The target is a dipeptidylpeptidase IV N-terminal domain-containing protein from Bacteroidota.

Target sequence: MKHLVLGLAMLYLLAGCQTSSSLAYLTNRTGNFDIFLTDEAGKDHRALTTNPGWDWSPQWNKARKGIIYNSNDTLKKFSIRLMTVDGNPLPLDTDGLEEYILSPDGKSALYTESDSSLRYIYRLDIASGERNPLVTVKAYNGRPRWSPNGQMFSFISDRDGNNEIYRYDLASGEELRLTSTAAREKYTSWAPDSRSIVYTASEEGLEYNDVYRVDVQTQAITRITDDQKLYEEICVSPDGKKIAFHAQRNGQHHIFTMSIDGTEERQITRVEAYHGEPEWIPTK

Starting minibinder sequence: MKLEIHILSDDDFDDAKKLLKEFLEEIKEKYEKSGKPLSAKEVLKLFKEFVKENPDYFDKVEEIGDKEGKLAFRVDPPKGDSKFFVVIEEE

Computed backbone of the complex, before any changes:
Amino acid sequence: MKHLVLGLAMLYLLAGCQTSSSLAYLTNRTGNFDIFLTDEAGKDHRALTTNPGWDWSPQWNKARKGIIYNSNDTLKKFSIRLMTVDGNPLPLDTDGLEEYILSPDGKSALYTESDSSLRYIYRLDIASGERNPLVTVKAYNGRPRWSPNGQMFSFISDRDGNNEIYRYDLASGEELRLTSTAAREKYTSWAPDSRSIVYTASEEGLEYNDVYRVDVQTQAITRITDDQKLYEEICVSPDGKKIAFHAQRNGQHHIFTMSIDGTEERQITRVEAYHGEPEWIPTK
Amino acid sequence: MKLEIHILSDDDFDDAKKLLKEFLEEIKEKYEKSGKPLSAKEVLKLFKEFVKENPDYFDKVEEIGDKEGKLAFRVDPPKGDSKFFVVIEEE
């Protein structure tokens, strides 16, 4: 008895020292689009949103320590909301914007404005309410995403004839093209060190894609997958060691994880429903 | 019968969203006028024809839910833009 109790206490202490991240994701398993949370192993799934509206596009924000998401609540009115990792509402003022990509330090937001097929990237300074153009090249410039350190953002632009991934440097205003292939880039996620971007790209004429990584300083590209599968929304884990992704396998949409090197693919969701838009949540 | 139709998107493409809204209003009017029950098969067929007729804005459509009187579809654009979700439900 005494030896078993000591052994169990040591096991609990060792387990308690392990860190874990949670995964938020979109699902319609309830009949609505709702945001759910699970642990890294996919063993404990729970709803974060329970209102009768639709909720989608979860995005973690470090400064707010919360999840930003789109909602179409009981009044059927679109809003951008913020909640804790337990699903408790937090205040958020988007200054009337319907696109609000909050910076890691919480002091500014990126948004876009369209002019027909053209699109431009702007910054809102939250304290002052000032709105300033950042990316104004006459082209499509969209899908801006902050680097984790807040010093850069990535975006997609067709200014050179094809959609390519670019990086904007906040300090200099310099824009750098990171990709230059015929491949069609679609989904991106920054690595946590702000040095690389993981992305999906489909080579011309192929019905599958692959996951790649580009170094934002050197523009060196590494191919992560080469397995003739389709990869959709991706999210690099806070420790940089895993990629969460949405994929359709055998006609079903699920959340998966793999190692950052493209190995050890693991299915996270298993209920028959649509699952997508994975977002790592750094817990504790 | 009355239908509610919702488009869930990140608002990346106003022109595509506008065209999609016009199509969905036609679907709403058709079913509300006829009084027929919603059919995921029939709606998907019409949706596929619409997508095929508008290849500059849409690549494909897939039915992703048919539960509790709610139909859900995913609509993909041909470029790197965000997908749309469409939900059609009876009030």

Every structure and binding outcome described here is a computational prediction, not a measurement.

Does the Arg74→Lys + Glu89→Gln candidate show enhanced predicted affinity over the starting design?

No, comparable. Lys74 keeps the arginine's salt bridge to target Glu232 and its contact with target Tyr274, though not the hydrogen bond to that tyrosine. Gln89 only grazes target Trp54, where the glutamate rests more fully. Keeping the positive charge probably cushions the change. The starting design remains the current lead.

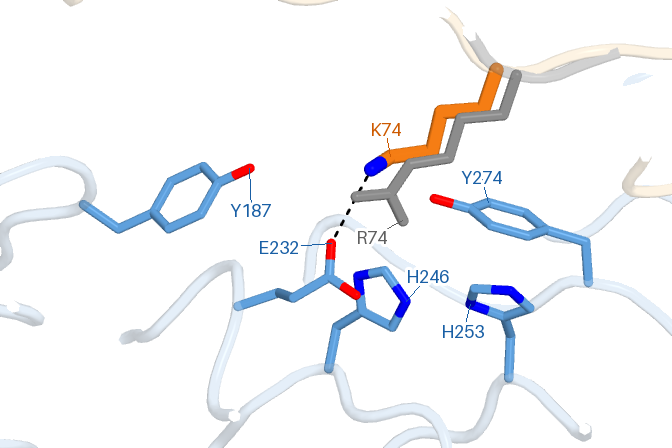
Arg74→Lys is shown near target Glu232, His253 and Tyr274, with the old side chain gray, the new one orange and the target's residues blue. Dashes in these pictures mark polar contacts in a single prediction; the discussion ignores those that don't recur across predictions.

Quick sanity check on His6→Asn + Arg74→His: predicted gain, loss, or wash?

A large loss. His74 makes no salt bridge to target Glu232 and only brushes target His253 and Tyr274. Asn6 stays against target Trp54 but lets go of target Lys76, and binder Ile64 loses its backbone hydrogen bond to target Asn28. Histidine, shorter than arginine and mostly uncharged, is plausibly a poor partner for the glutamate, although either mutation could contribute.

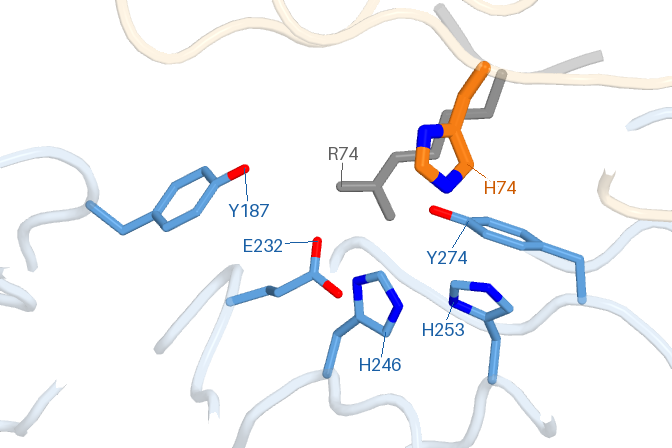
Arg74→His is shown with target Glu232, His253 and Tyr274.

What's the predicted effect of Glu68→Met + Phe85→Leu on binding?

Neutral. Binder position 68 lies in a loop and hardly meets the target with either side chain. On the fourth strand, Leu85 keeps the phenylalanine's contacts with target Phe33 and Tyr274 but no longer reaches target Leu26. This patch seems to accept a somewhat smaller hydrophobic residue.

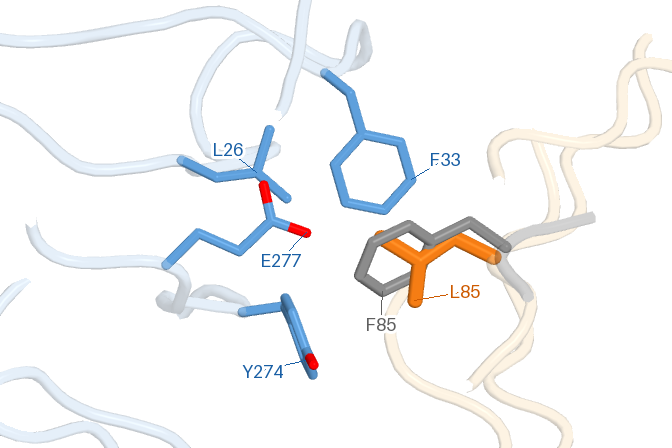
Phe85→Leu is shown among target Leu26, Phe33 and Tyr274.

Would Phe13→Met + Pro78→Thr be a step backward for this binder?

No, the prediction is more like standing still. Met13 gives up the phenylalanine's contact with target Tyr140 and merely skims target Ser114. Thr78 comes just within reach of target Arg184, whereas the proline has no lasting partner. Neither original loop residue appears essential.

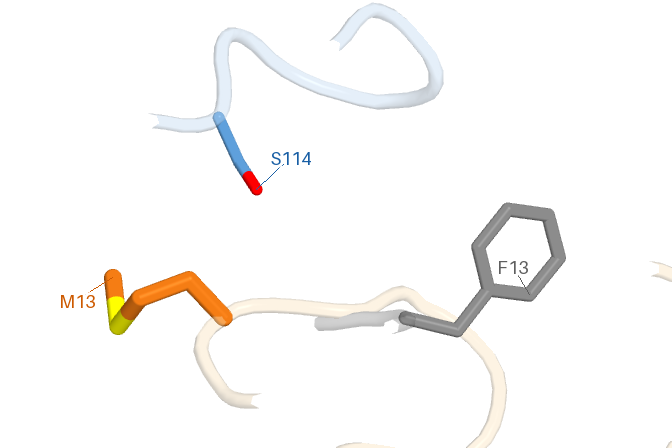
Phe13→Met is shown beside target Ser114, with the old binder laid onto the new pose.

Is Asp15→Glu + Arg74→Lys expected to enhance affinity over the current lead?

No, it comes out comparable. The longer Glu15, in the binder's first helix, settles against target Ser116, and Lys74 again pairs with target Glu232. Elsewhere, binder Asp81 gains a salt bridge to target Arg145, while binder Glu62 loses its packing against target His253. Lysine again looks like an adequate substitute at position 74.

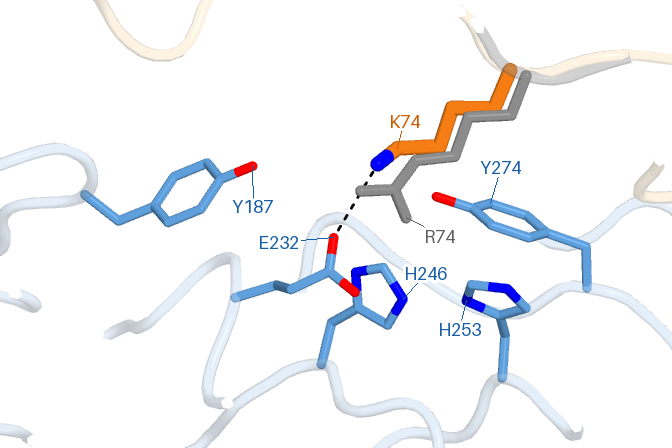
Arg74→Lys is shown with target Tyr187, Glu232 and Tyr274.

Is Leu8→Met + Lys83→Gln a computed gain, loss, or wash?

A loss. Met8 touches the same target aromatics as the leucine: Phe33, Trp54 and Trp56. Gln83 replaces a salt bridge to target Glu233 with hydrogen bonds to that residue and target Tyr187, and binder Ser9 loses its backbone hydrogen bond to target Trp56. The missing charge pair is a reasonable explanation, but a poorer fit of the flexible methionine cannot be excluded.

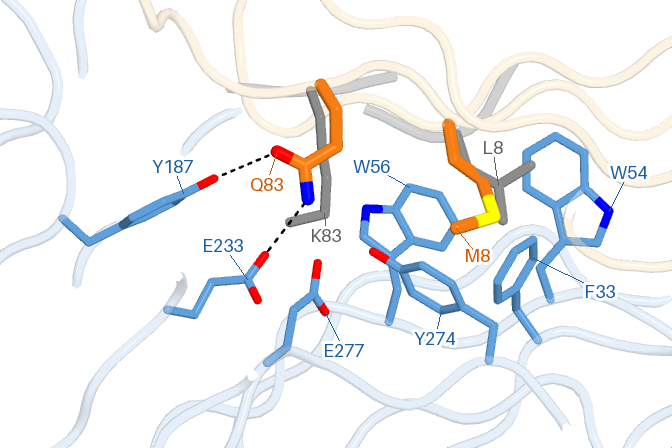
Leu8→Met + Lys83→Gln is shown with target Phe33, Trp54, Trp56, Tyr187 and Glu233.

What does Arg74→Leu + Phe85→Ala do to modelled binding?

The effect is strongly negative. The binder can no longer be placed reliably on the target, so there are no new contacts to read. Leucine cannot reproduce the arginine's salt bridge to target Glu232, and alanine has little bulk to offer target Leu26, Phe33 and Tyr274. Removing both features together presumably costs too much.

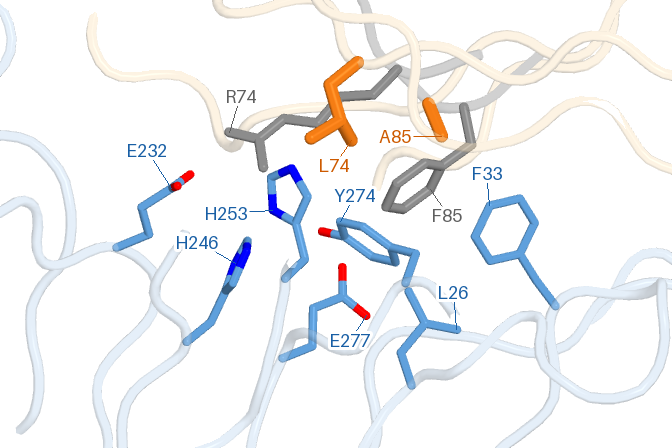
Arg74→Leu + Phe85→Ala is shown with target Leu26, Phe33, Glu232 and Tyr274.

Would Asp10→Glu + Arg74→Met set this binder back?

Yes, predicted binding worsens sharply. Met74 lies against target His253 and Tyr274 but has no charge for target Glu232. Glu10 trades the aspartate's hydrogen bonds to target Ser57 and Asn70 for a salbridge-forming position beside target Arg145, which also brings it near the like charge of target Glu277. New salt bridges elsewhere do not rescue the candidate. The result fits a need for positive charge at binder position 74, without isolating it.

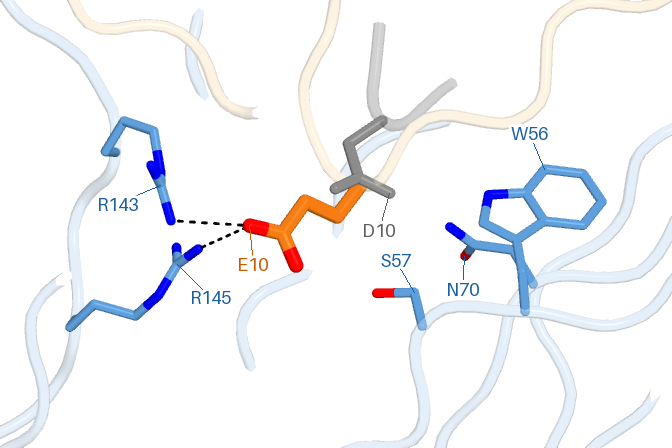
Asp10→Glu is shown with target Ser57, Asn70 and Arg145.

Does Ser9→Ala + Asp15→Asn raise predicted affinity above that of the current lead?

No, the two are comparable. Ala9 lacks the serine's backbone hydrogen bond to target Trp56 and keeps only faint contact there. Asn15, like the aspartate, scarcely meets target Ser116. That hydrogen bond and the charge at binder position 15 both seem dispensable.

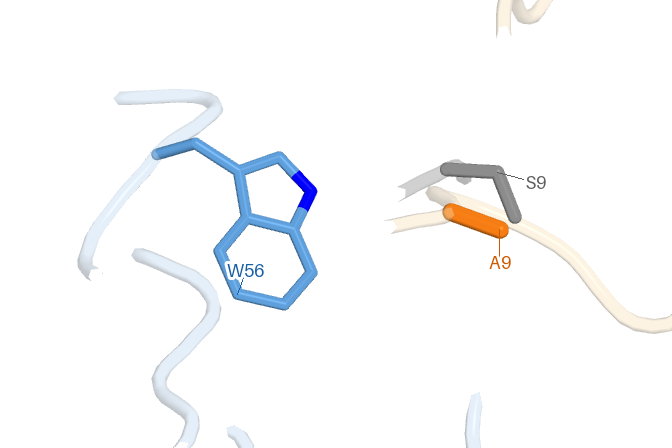
Ser9→Ala is shown next to target Trp56.

Quick check on Asp10→Gln + Glu89→Phe: does the prediction give a gain, loss, or wash?

A heavy loss. Gln10 drops the hydrogen bonds to target Ser57 and Asn70, and Phe89 leaves target Trp54 without finding a stable partner, so an aromatic neighbor does not guarantee stacking. The whole binder shifts, breaking the salt bridge from its Lys83 to target Glu233 and the hydrogen bond from its Arg74 to target Tyr274. Either mutation could drive the movement.

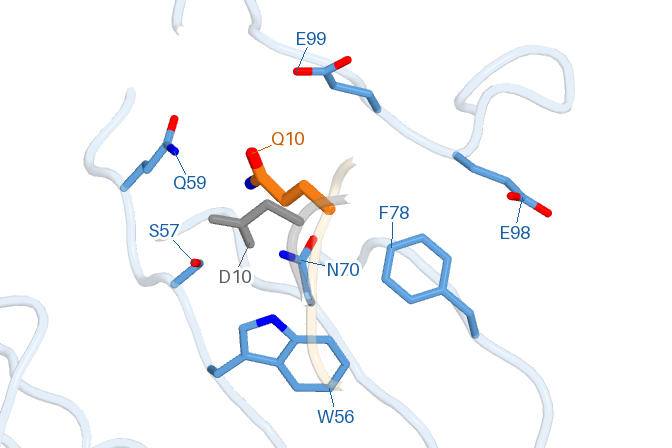
Asp10→Gln is shown with target Trp56, Ser57, Asn70, Phe78, Glu98 and Glu99.

In brief, what's the expected effect of Ile64→Lys + Glu89→Phe on binding?

Very negative. No dependable bound arrangement emerges. In the current lead, Ile64 nestles against target Phe33 and Tyr274 and makes a backbone hydrogen bond to target Asn28. A charged lysine probably suits that aromatic setting poorly, but Phe89 also appears in the preceding loss and may share the blame.

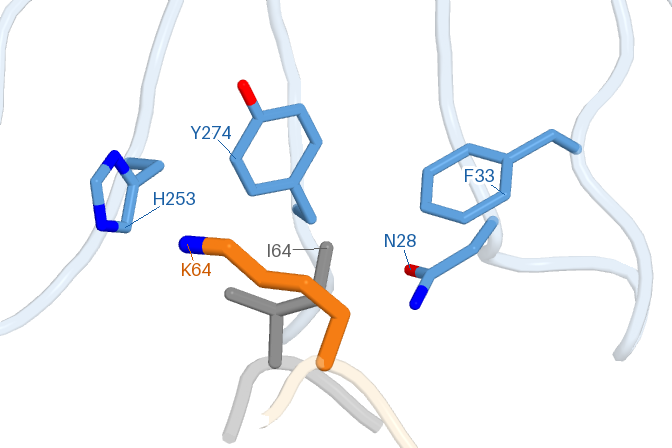
Ile64→Lys is shown with target Asn28, Phe33 and Tyr274.

Would Asp10→Gln + Phe85→Tyr be a step backward?

No, computed binding stays about level. Gln10 gives up the aspartate's hydrogen bonds but remains against target Ser57 and bonds to target Glu277. Tyr85 preserves the ring's contacts with target Leu26, Phe33 and Tyr274, and adds hydrogen bonds to target Tyr274 and Glu277. Gln10 is thus tolerable in this pairing, which casts more suspicion on Phe89 earlier, unless Tyr85 is offsetting a cost here.

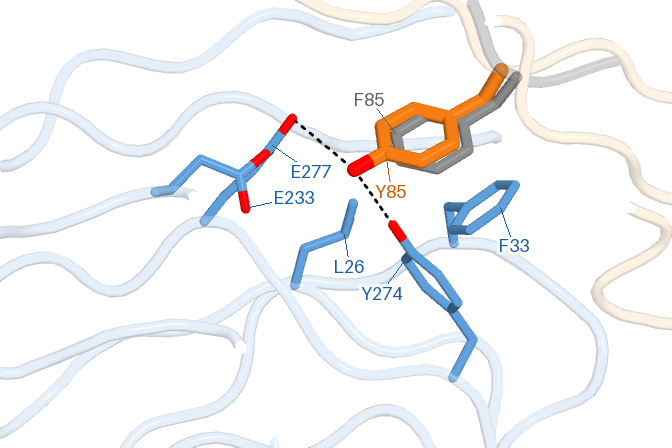
Phe85→Tyr is shown with target Leu26, Phe33, Tyr274 and Glu277.

Does the Asp11→Val + Asp12→Gln candidate show enhanced modelled affinity over the current lead?

Yes, enhanced. Binder Asp12 makes a backbone hydrogen bond to target Arg119 but sits close to the negative charge of target Glu99. Neutral Gln12 instead lies against target Phe78 and Glu98. Binder position 11 has only glancing contact with target Arg119 before and after. Less repulsion from this acidic patch is the likely benefit, though the credit cannot be split between the mutations. Both are carried forward in the new lead.

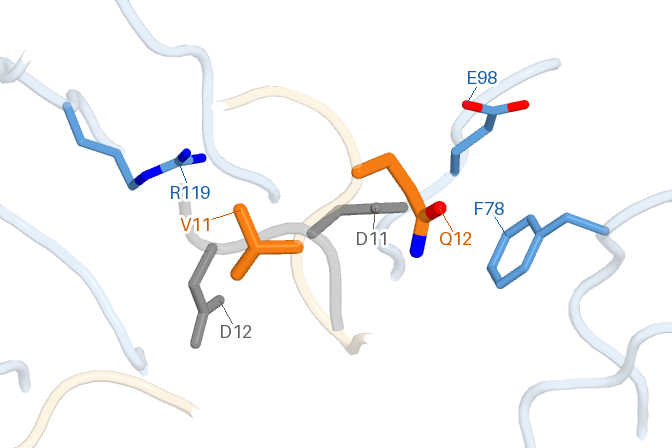
Asp11→Val + Asp12→Gln is shown with target Phe78, Glu98 and Arg119, with the old binder laid onto the new pose.

How does Asp15→Glu + Ile64→Glu come out in the prediction: gain, loss, or wash?

A large loss. The binder finds no trustworthy position on the target. Since Glu15 is tolerated in an earlier candidate, Glu64 is the likelier cause. Charges of either sign at binder position 64 now accompany severe losses, suggesting that target Phe33 and Tyr274 need a nonpolar partner there.

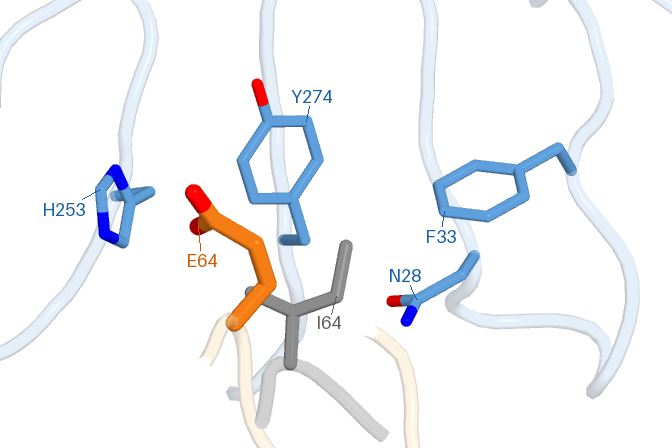
Ile64→Glu is shown with target Asn28, Phe33 and Tyr274.

What's the predicted effect of Gly80→Pro + Ser82→Pro on binding?

Positive. Pro80 retains the glycine's backbone hydrogen bond to target Arg143 and adds contacts with target Tyr140, Ile156 and Asn163. Pro82 rests against that same arginine, which the serine hardly reaches. The rings supply nonpolar surface and may also stiffen the loop in its bound shape, though their separate contributions are unknown. The gain comes despite the loss of binder Ser9's backbone hydrogen bond to target Trp56, and both prolines join the current lead.

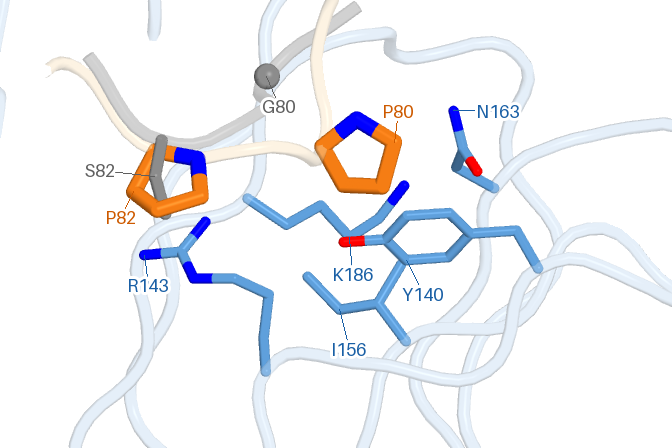
Gly80→Pro + Ser82→Pro is shown with target Tyr140, Arg143, Ile156 and Asn163.

Would His6→Ile + Ile27→Leu move this binder backward?

No, it is predicted to stand roughly still. Ile6 exchanges the histidine's contact with target Trp54 for one with target Asn72, while helix position 27 has no steady target contact in either form. Binder Ala72 and Val87 lose touch with target Phe33, and the contacts do not explain why this costs so little. Neither mutation is kept.

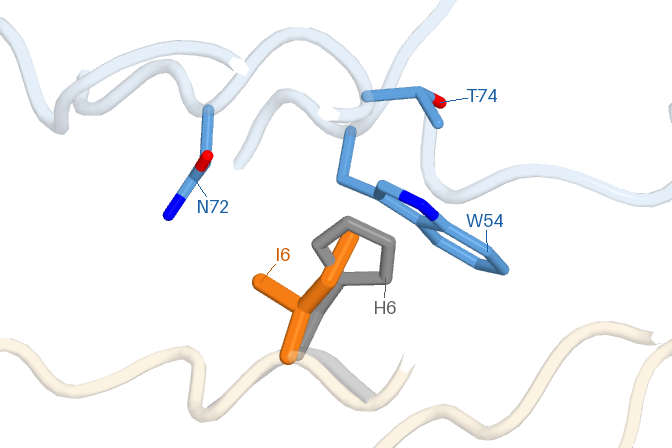
His6→Ile is shown with target Trp54, Asn72 and Thr74.

Which design is best overall?

It is the one carrying Asp11→Val + Asp12→Gln + Gly80→Pro + Ser82→Pro. It is predicted to bind far better than the starting design, and its interface is modelled with confidence.

Final sequence: MKLEIHILSDVQFDDAKKLLKEFLEEIKEKYEKSGKPLSAKEVLKLFKEFVKENPDYFDKVEEIGDKEGKLAFRVDPPKPDPKFFVVIEEE

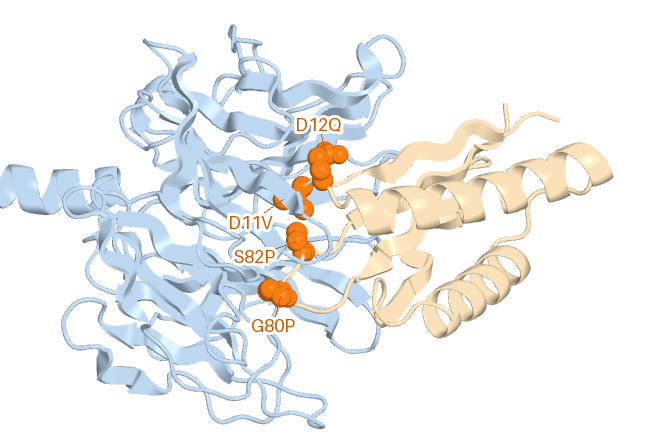
The whole final complex is shown with the target pale blue, the binder pale orange and the side chains that differ from the start as orange spheres.

What does this target want from a binder?

The predictions favor a hydrophobic sheet face, made of binder Leu8, Ile64, Ala72, Phe85 and Val87, over the target's aromatic Phe33, Trp54, Trp56 and Tyr274. Leucine or tyrosine can also serve at position 85. Beside that face they favor positive charges: arginine or lysine at binder position 74 for target Glu232, and probably lysine at 83 for target Glu233. Binder Asp10 supplies hydrogen bonds to target Ser57 and Asn70. The improvements come from pairs of loop residues, with uncharged Val11 and Gln12 beside target Glu98 and Glu99, and Pro80 and Pro82 near target Tyr140 and Arg143.

The predictions disfavor an uncharged residue at binder position 74, a charged one at 64, and an acidic pair at 11 and 12. Phenylalanine at 89 is also suspect, as are alanine at 85 and glutamate at 10, though those last two appear only alongside the loss of charge at 74. Because every candidate changes two residues, each single-position preference remains an inference.